The target was a PemK/MazF family toxin from a type II toxin-antitoxin system of an Elusimicrobiota bacterium, possibly one domain of the full protein. Its binding site spanned strands, loops and short helical segments, and mixed hydrophobic with charged side chains.

Target sequence: MDSIGFPLRGELYLLTLDKLRPAVVVSNNIRNEAARHITVAAVRSNPKAALIPECFTLKASATNGLDHDSVVDCGHLFTLDKSLFNRQLGRLEPQNLRLLNQAISISLALAPYDKH

Starting sequence of the 69-residue minibinder: MKKLLNKKSKKKKSRTKKEKFRLLMELADELDDQLEEILKNPSNSKEEKEEAIKFHRKISQQIQEELFQ

This is the structural model for those sequences.
Amino acid sequence: MDSIGFPLRGELYLLTLDKLRPAVVVSNNIRNEAARHITVAAVRSNPKAALIPECFTLKASATNGLDHDSVVDCGHLFTLDKSLFNRQLGRLEPQNLRLLNQAISISLALAPYDKH
Amino acid sequence: MKKLLNKKSKKKKSRTKKEKFRLLMELADELDDQLEEILKNPSNSKEEKEEAIKFHRKISQQIQEELFQ
């Protein structure tokens, strides 16, 4: 099933949490298609969150669908039911997908960051 | 009086998922603000700033674990 019927890694969604909050899908697409739950990284409005190595600034764009510059926080990962996914905002641009991969590697202690 | 105390205890133990997300995000913002103040202060050494980042990372994870257990 190759359709747009499920969240894909690198896409941004509004999630129905305490309020509608943006998040980035980080789980792989085999899981995203087949599983009931999807793992996301929080998207924060506080620009000071970018001071932490697991985080990076994401400049708002028409492609990613944010209405203001934000911080992707890979230090706060959540595995959430697909029913919480309200609507897609957009997707990460290629340079930001590379930053996501770096931040996830730090957060999960993958090489070359496995000594921290 | 007993009823009020039981209500507080029950609510604290049974935080909703929404309350957990709200509290986590509020505390994360508070920690970020505190870290910025430490990093902006020229009286703090490089070593003190590095330790503040490590502390922030540790406490952030512990808060999430406590709230979502």

All structures and binding effects described here were computed, and none has been tested experimentally. Two binder helices lay against the site, the first running from the target's Leu17 and Asp18 past Arg44 to Lys48 and Leu51, the second returning from Pro53 to Phe78. Each variant was built on the best design so far, termed the template, and compared with it.

The first variant changed alanine 28 to serine and isoleucine 53 to phenylalanine. Ala28, in the first helix, grazed the target's Arg44 and His76, while Ile53, in the second, rested on its Pro53. The pair ranked far lower and gave no reliable binding pose. A hydroxyl or a bulky ring may have fitted poorly, but the two effects could not be separated.

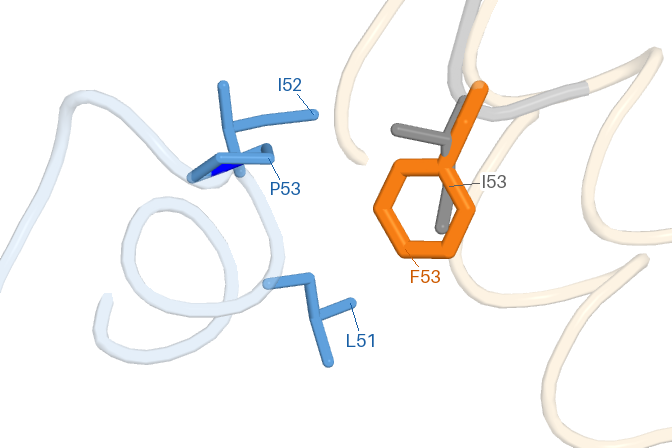
Isoleucine 53 to phenylalanine, overlaid on the template pose near the target's Leu51, Ile52 and Pro53, with the old side chain gray, the new one orange and target residues blue. These views use one predicted model apiece and draw its polar contacts as dashes; the text goes by what most predictions agree on, which may be fewer bonds.

Lysine 3 to arginine was then combined with leucine 24 to phenylalanine. Lys3 lay in a loop without lasting target contact, whereas Leu24, in the first helix, packed against the target's His76 and Phe78. This variant ranked higher and became the template. Arg3 remained unengaged, and Phe24 kept both of leucine's partners, plausibly suiting their rings better. The binder's Ser60 gained hydrogen bonds to His76, although its Arg57 stopped packing against the target's Glu54.

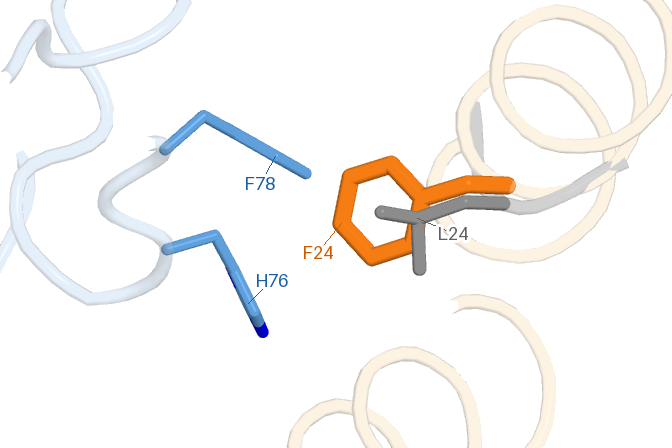
Leucine 24 to phenylalanine beside the target's His76 and Phe78.

Aspartate 29 to glutamine altered a first-helix residue that formed a salt bridge with the target's Arg44 and a backbone hydrogen bond with its Asn46. The mutation was predicted to destabilize the complex severely, and no dependable pose emerged. Glutamine is longer and neutral, so the loss of charge pairing with Arg44 was the likely cause.

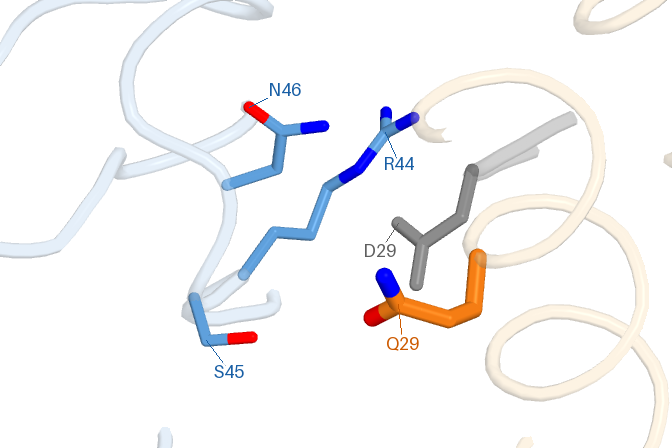
Aspartate 29 to glutamine with the target's Arg44, Ser45 and Asn46.

Near the end of the second helix, phenylalanine 68 to valine replaced a ring that lay against the target's Phe78. The variant came out far behind in the prediction, with its placement uncertain. A short, branched valine probably could not cover Phe78 as the ring had.

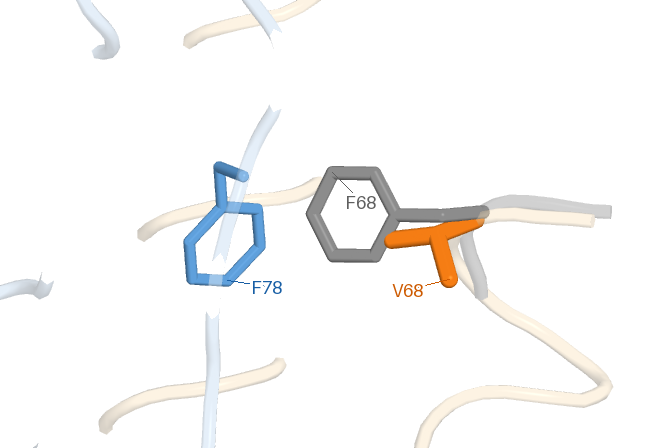
Phenylalanine 68 to valine, overlaid on the template pose at the target's Phe78.

Another variant paired phenylalanine 21 to isoleucine with glutamate 36 to isoleucine, both in the first helix. Phe21 sat among the target's Leu17, Phe78 and Leu80, and Glu36 packed against its Lys48 and Leu51, forming a salt bridge with the lysine. The result ranked much worse and lacked a credible pose. Reduced hydrophobic filling, the missing charge, or both could have been responsible.

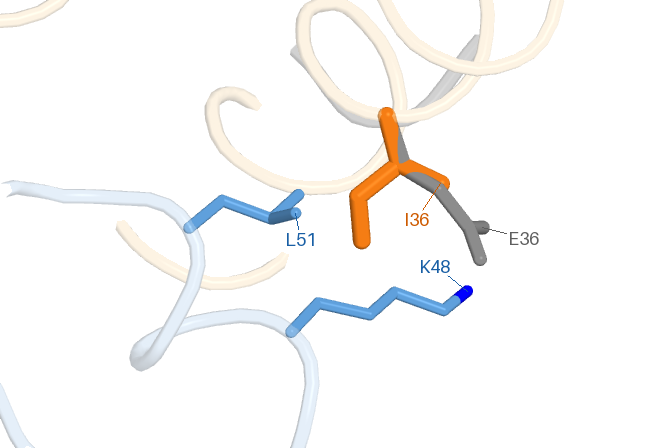
Glutamate 36 to isoleucine, overlaid on the template pose near the target's Lys48 and Leu51.

In the second helix, serine 60 to glutamine accompanied glutamine 64 to leucine. Ser60 was hydrogen bonded to the target's His76, while Gln64 packed against His76 and Phe78 and bonded to the backbone of the target's Leu77. A large destabilization was predicted, and the binder could not be placed with confidence. Leucine's side chain cannot make that bond, and glutamine may have crowded position 60, though neither mutation was examined alone.

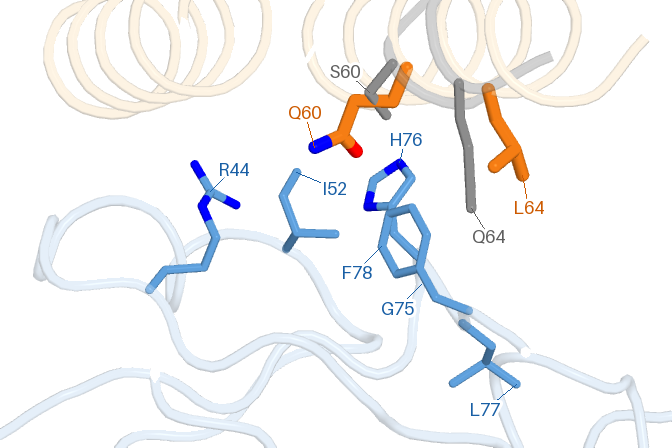
Serine 60 to glutamine and glutamine 64 to leucine, overlaid on the template pose near the target's Gly75, His76, Leu77 and Phe78.

Glutamate 36 to arginine and leucine 39 to tryptophan changed the end of the first helix, where Glu36 paired with the target's Lys48 and both residues touched its Leu51. This combination ranked far lower, again without a trustworthy pose. Arginine would have set like charges together, and tryptophan may have been too large beside Leu51.

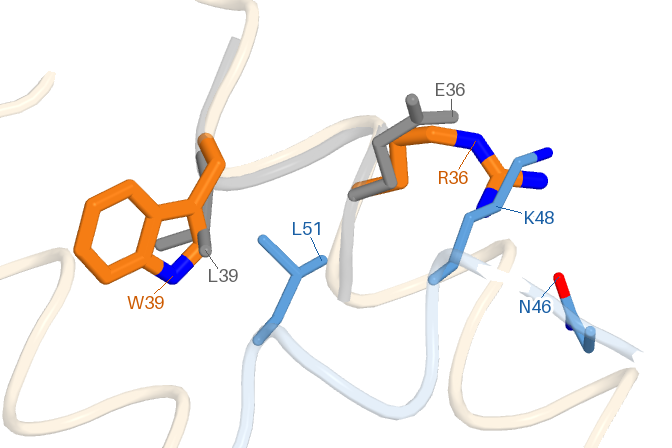
Glutamate 36 to arginine and leucine 39 to tryptophan, overlaid on the template pose near the target's Asn46, Lys48 and Leu51.

Lysine 18 to arginine was tried with phenylalanine 24 to tryptophan. Lys18, in the first helix, lay against the target's Leu17 and Asp18, and Phe24 against its His76 and Phe78. The prediction put the variant far behind and yielded no convincing pose. Since arginine preserved the charge, an oversized tryptophan was a reasonable but unproven explanation.

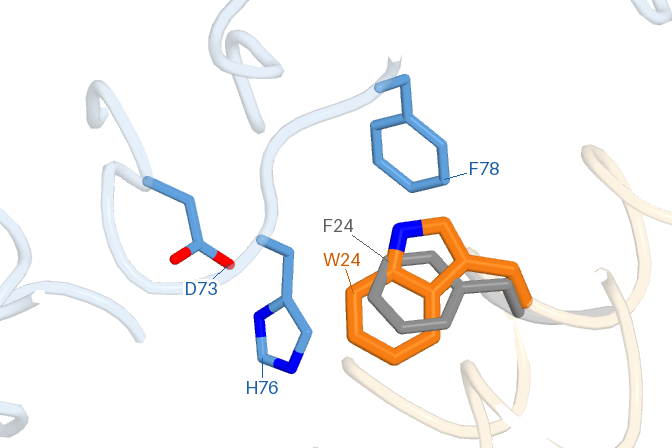
Phenylalanine 24 to tryptophan among the target's Asp73, His76 and Phe78.

Alanine 28 to serine and aspartate 29 to serine altered neighbors facing the target's Arg44. Ala28 only brushed it, whereas Asp29 made the salt bridge and also bonded to the target's Asn46. The variant ranked much worse. Ser28 still brushed Arg44, Ser29 made no persistent contact, and the binder shifted, losing packing against the target's Leu51 and Ile52 and a hydrogen bond to its His76. As with glutamine at position 29, the missing charge seemed a likely contributor.

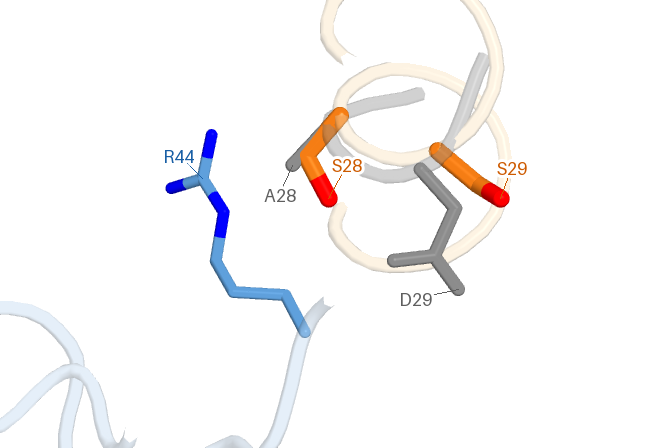
Alanine 28 to serine and aspartate 29 to serine at the target's Arg44, with the template binder overlaid on the variant's pose.

Alanine 28 to tyrosine was coupled with isoleucine 53 to leucine. In the template, Ala28 made only glancing contact with the target's Arg44, as did Ile53 with its Ile52 and Pro53. The pair was predicted to destabilize the complex greatly, leaving the pose unresolved. A rigid tyrosine ring may not have fitted, although a contribution from leucine could not be excluded.

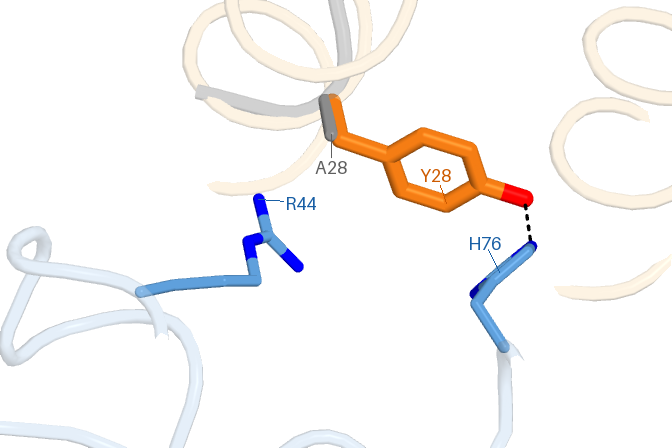
Alanine 28 to tyrosine beside the target's Arg44 and His76.

Phenylalanine 24 to leucine restored the original residue against the target's His76 and Phe78 while retaining the binder's Arg3. The reversion ranked lower. Leucine touched the same partners and the binder's Arg57 regained its packing on Glu54, but His76 lost its hydrogen bonds with Ser60 and its packing with Gln64. This isolated the benefit of Phe24, which appeared to help seat the second helix against His76.

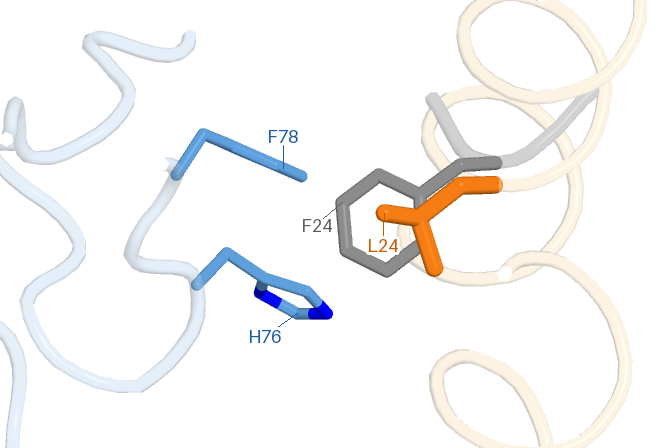
Phenylalanine 24 to leucine beside the target's His76 and Phe78.

Glutamate 36 to glycine was made together with glutamine 62 to glutamate. Glu36 engaged the target's Lys48 and Leu51, while Gln62, in the second helix, had no regular partner on the target. The variant came out behind in the prediction. Gly36 scarcely reached either residue, and Glu62 stayed unengaged. The lost salt bridge and packing, together with glycine's low helix propensity, offered the simplest interpretation.

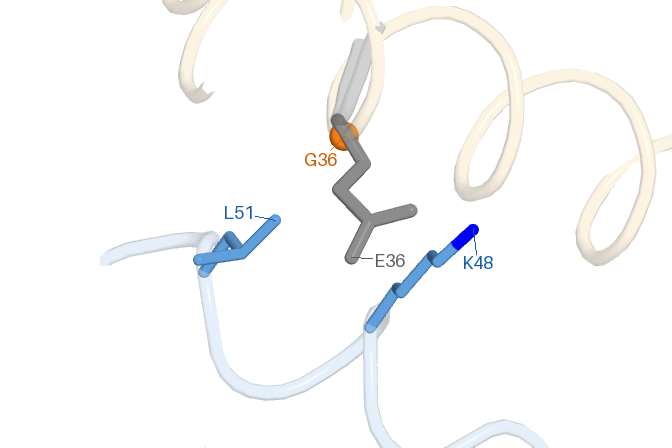
Glutamate 36 to glycine near the target's Lys48 and Leu51.

Arginine 22 to methionine changed a first-helix residue lying against the target's Asp18. It ranked far worse. Met22 touched both Leu17 and Asp18, but the binder moved, gaining contacts with the target's Ala42, Asn46 and Leu84 while losing others, including the salt bridge from its own Asp29 to Arg44. A positive charge near Asp18 may have helped hold the helix in register.

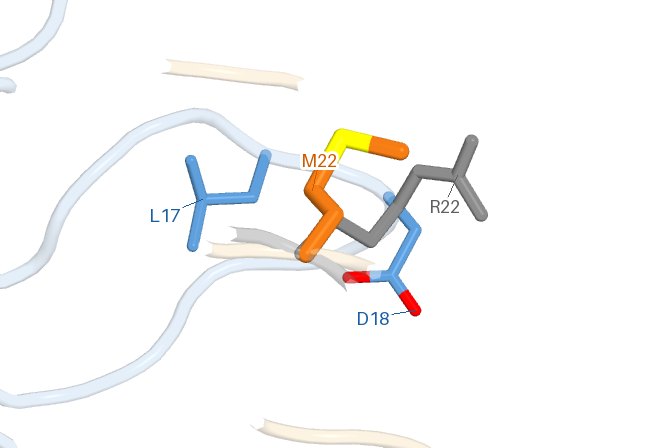
Arginine 22 to methionine near the target's Leu17 and Asp18, with the template binder overlaid on the variant's pose.

One turn further along, methionine 25 to phenylalanine replaced a side chain that rested on the target's Arg21. The mutation was predicted to stabilize the complex, and the variant became the template. Phe25 kept that contact and also reached the target's Leu17, Ala42 and Arg44, while the binder's Phe21 gained contact with Asp18. The ring apparently filled the space between these side chains more fully, outweighing the loss of Leu35 packing on the target's Ile52 and of a Ser60 hydrogen bond to its His76.

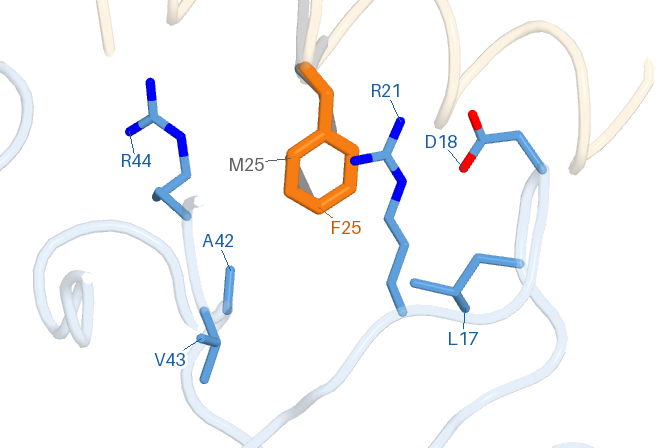
Methionine 25 to phenylalanine among the target's Leu17, Asp18, Arg21, Ala42, Val43 and Arg44.

Alanine 28 to methionine was combined with serine 60 to glycine. The old residues made backbone hydrogen bonds with the target's Arg44 and His76, respectively. This variant ranked better and was adopted as the template. Met28 retained its bond and packed against both Arg44 and His76, whereas Gly60 made only marginal contact with His76. The binder's Gln64 gained a hydrogen bond to His76, and its Leu35 and Ile53 packed on the target's Ile52 and Pro53. Flexible methionine may have filled a gap unsuited to serine or tyrosine, perhaps in room left by glycine, so neither mutation could be credited alone.

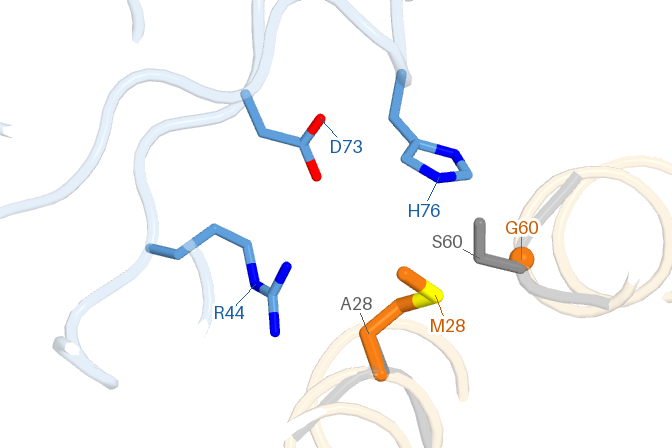
Alanine 28 to methionine and serine 60 to glycine around the target's Arg44, Asp73 and His76.

Aspartate 32 to serine and leucine 39 to isoleucine both fell in the first helix. Asp32 formed a salt bridge with the target's Arg44 and packed against its Lys48 and Ala49, while Leu39 touched its Leu51. The ranking was essentially unchanged, and the template was kept. Ser32 hydrogen bonded to Arg44 and still touched Lys48, which may have partly compensated. However, Ile39 lost steady contact and several interactions elsewhere disappeared, so the contacts did not fully explain the tie.

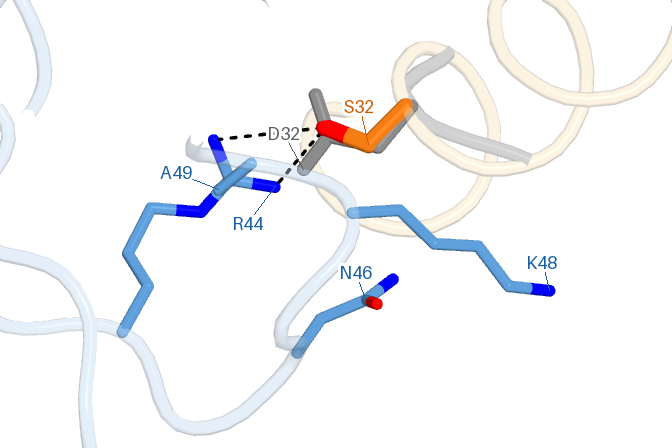
Aspartate 32 to serine among the target's Arg44, Asn46, Lys48 and Ala49.

Glutamate 36 to leucine and leucine 39 to arginine replaced the partner of the target's Lys48 and a neighbor that shared its packing against Leu51. The variant ranked lower. Leu36 touched only Lys48, without charge pairing, and Arg39 still lay against Leu51. The binder's Asp32 gained contact with the target's Asn46, but its Asp29 lost the salt bridge to Arg44. Weaker electrostatic complementarity was a plausible cause.

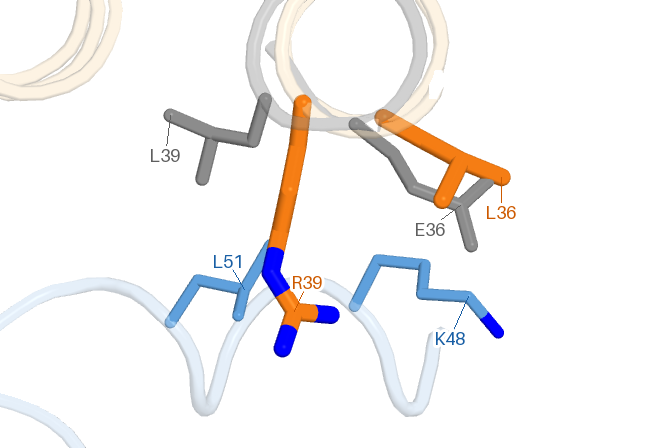
Glutamate 36 to leucine and leucine 39 to arginine near the target's Lys48 and Leu51.

The best design overall carried lysine 3 to arginine, leucine 24 to phenylalanine, methionine 25 to phenylalanine, alanine 28 to methionine and serine 60 to glycine. It ranked far higher than the starting design, and its interface was predicted with confidence.

Its sequence was: MKRLLNKKSKKKKSRTKKEKFRLFFELMDELDDQLEEILKNPSNSKEEKEEAIKFHRKIGQQIQEELFQ

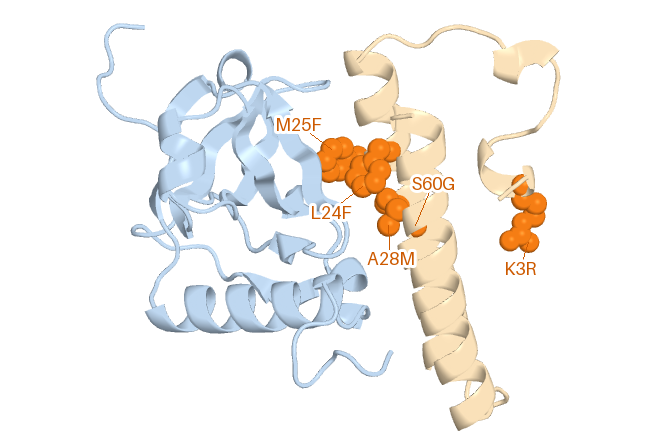
The final complex, with the target pale blue, the binder pale orange and side chains differing from the start shown as orange spheres.

Taken together, the predictions favored a binder with an aromatic core flanked by complementary charges. Phenylalanine was preferred at position 24, against the target's His76 and Phe78, at 25, against its Arg21, Ala42 and Arg44, and at 68, against Phe78. Paired mutations gave less direct support for Phe21, for Gln64 reaching the target's Leu77 backbone, for Ile53 beside its Pro53, and for Met28 combined with Gly60. Among the binder's charged residues, the predictions favored Arg22 near the target's Asp18 and Asp29 opposite its Arg44. They probably also favored Glu36 opposite Lys48, although it was never mutated alone, while Asp32 appeared more tolerant. The changes to avoid were neutralizing positions 22, 29 or 36, shrinking the rings at 24 or 68 and, more tentatively, adding large aromatic side chains at 28, 39 or 53 or a tryptophan at 24.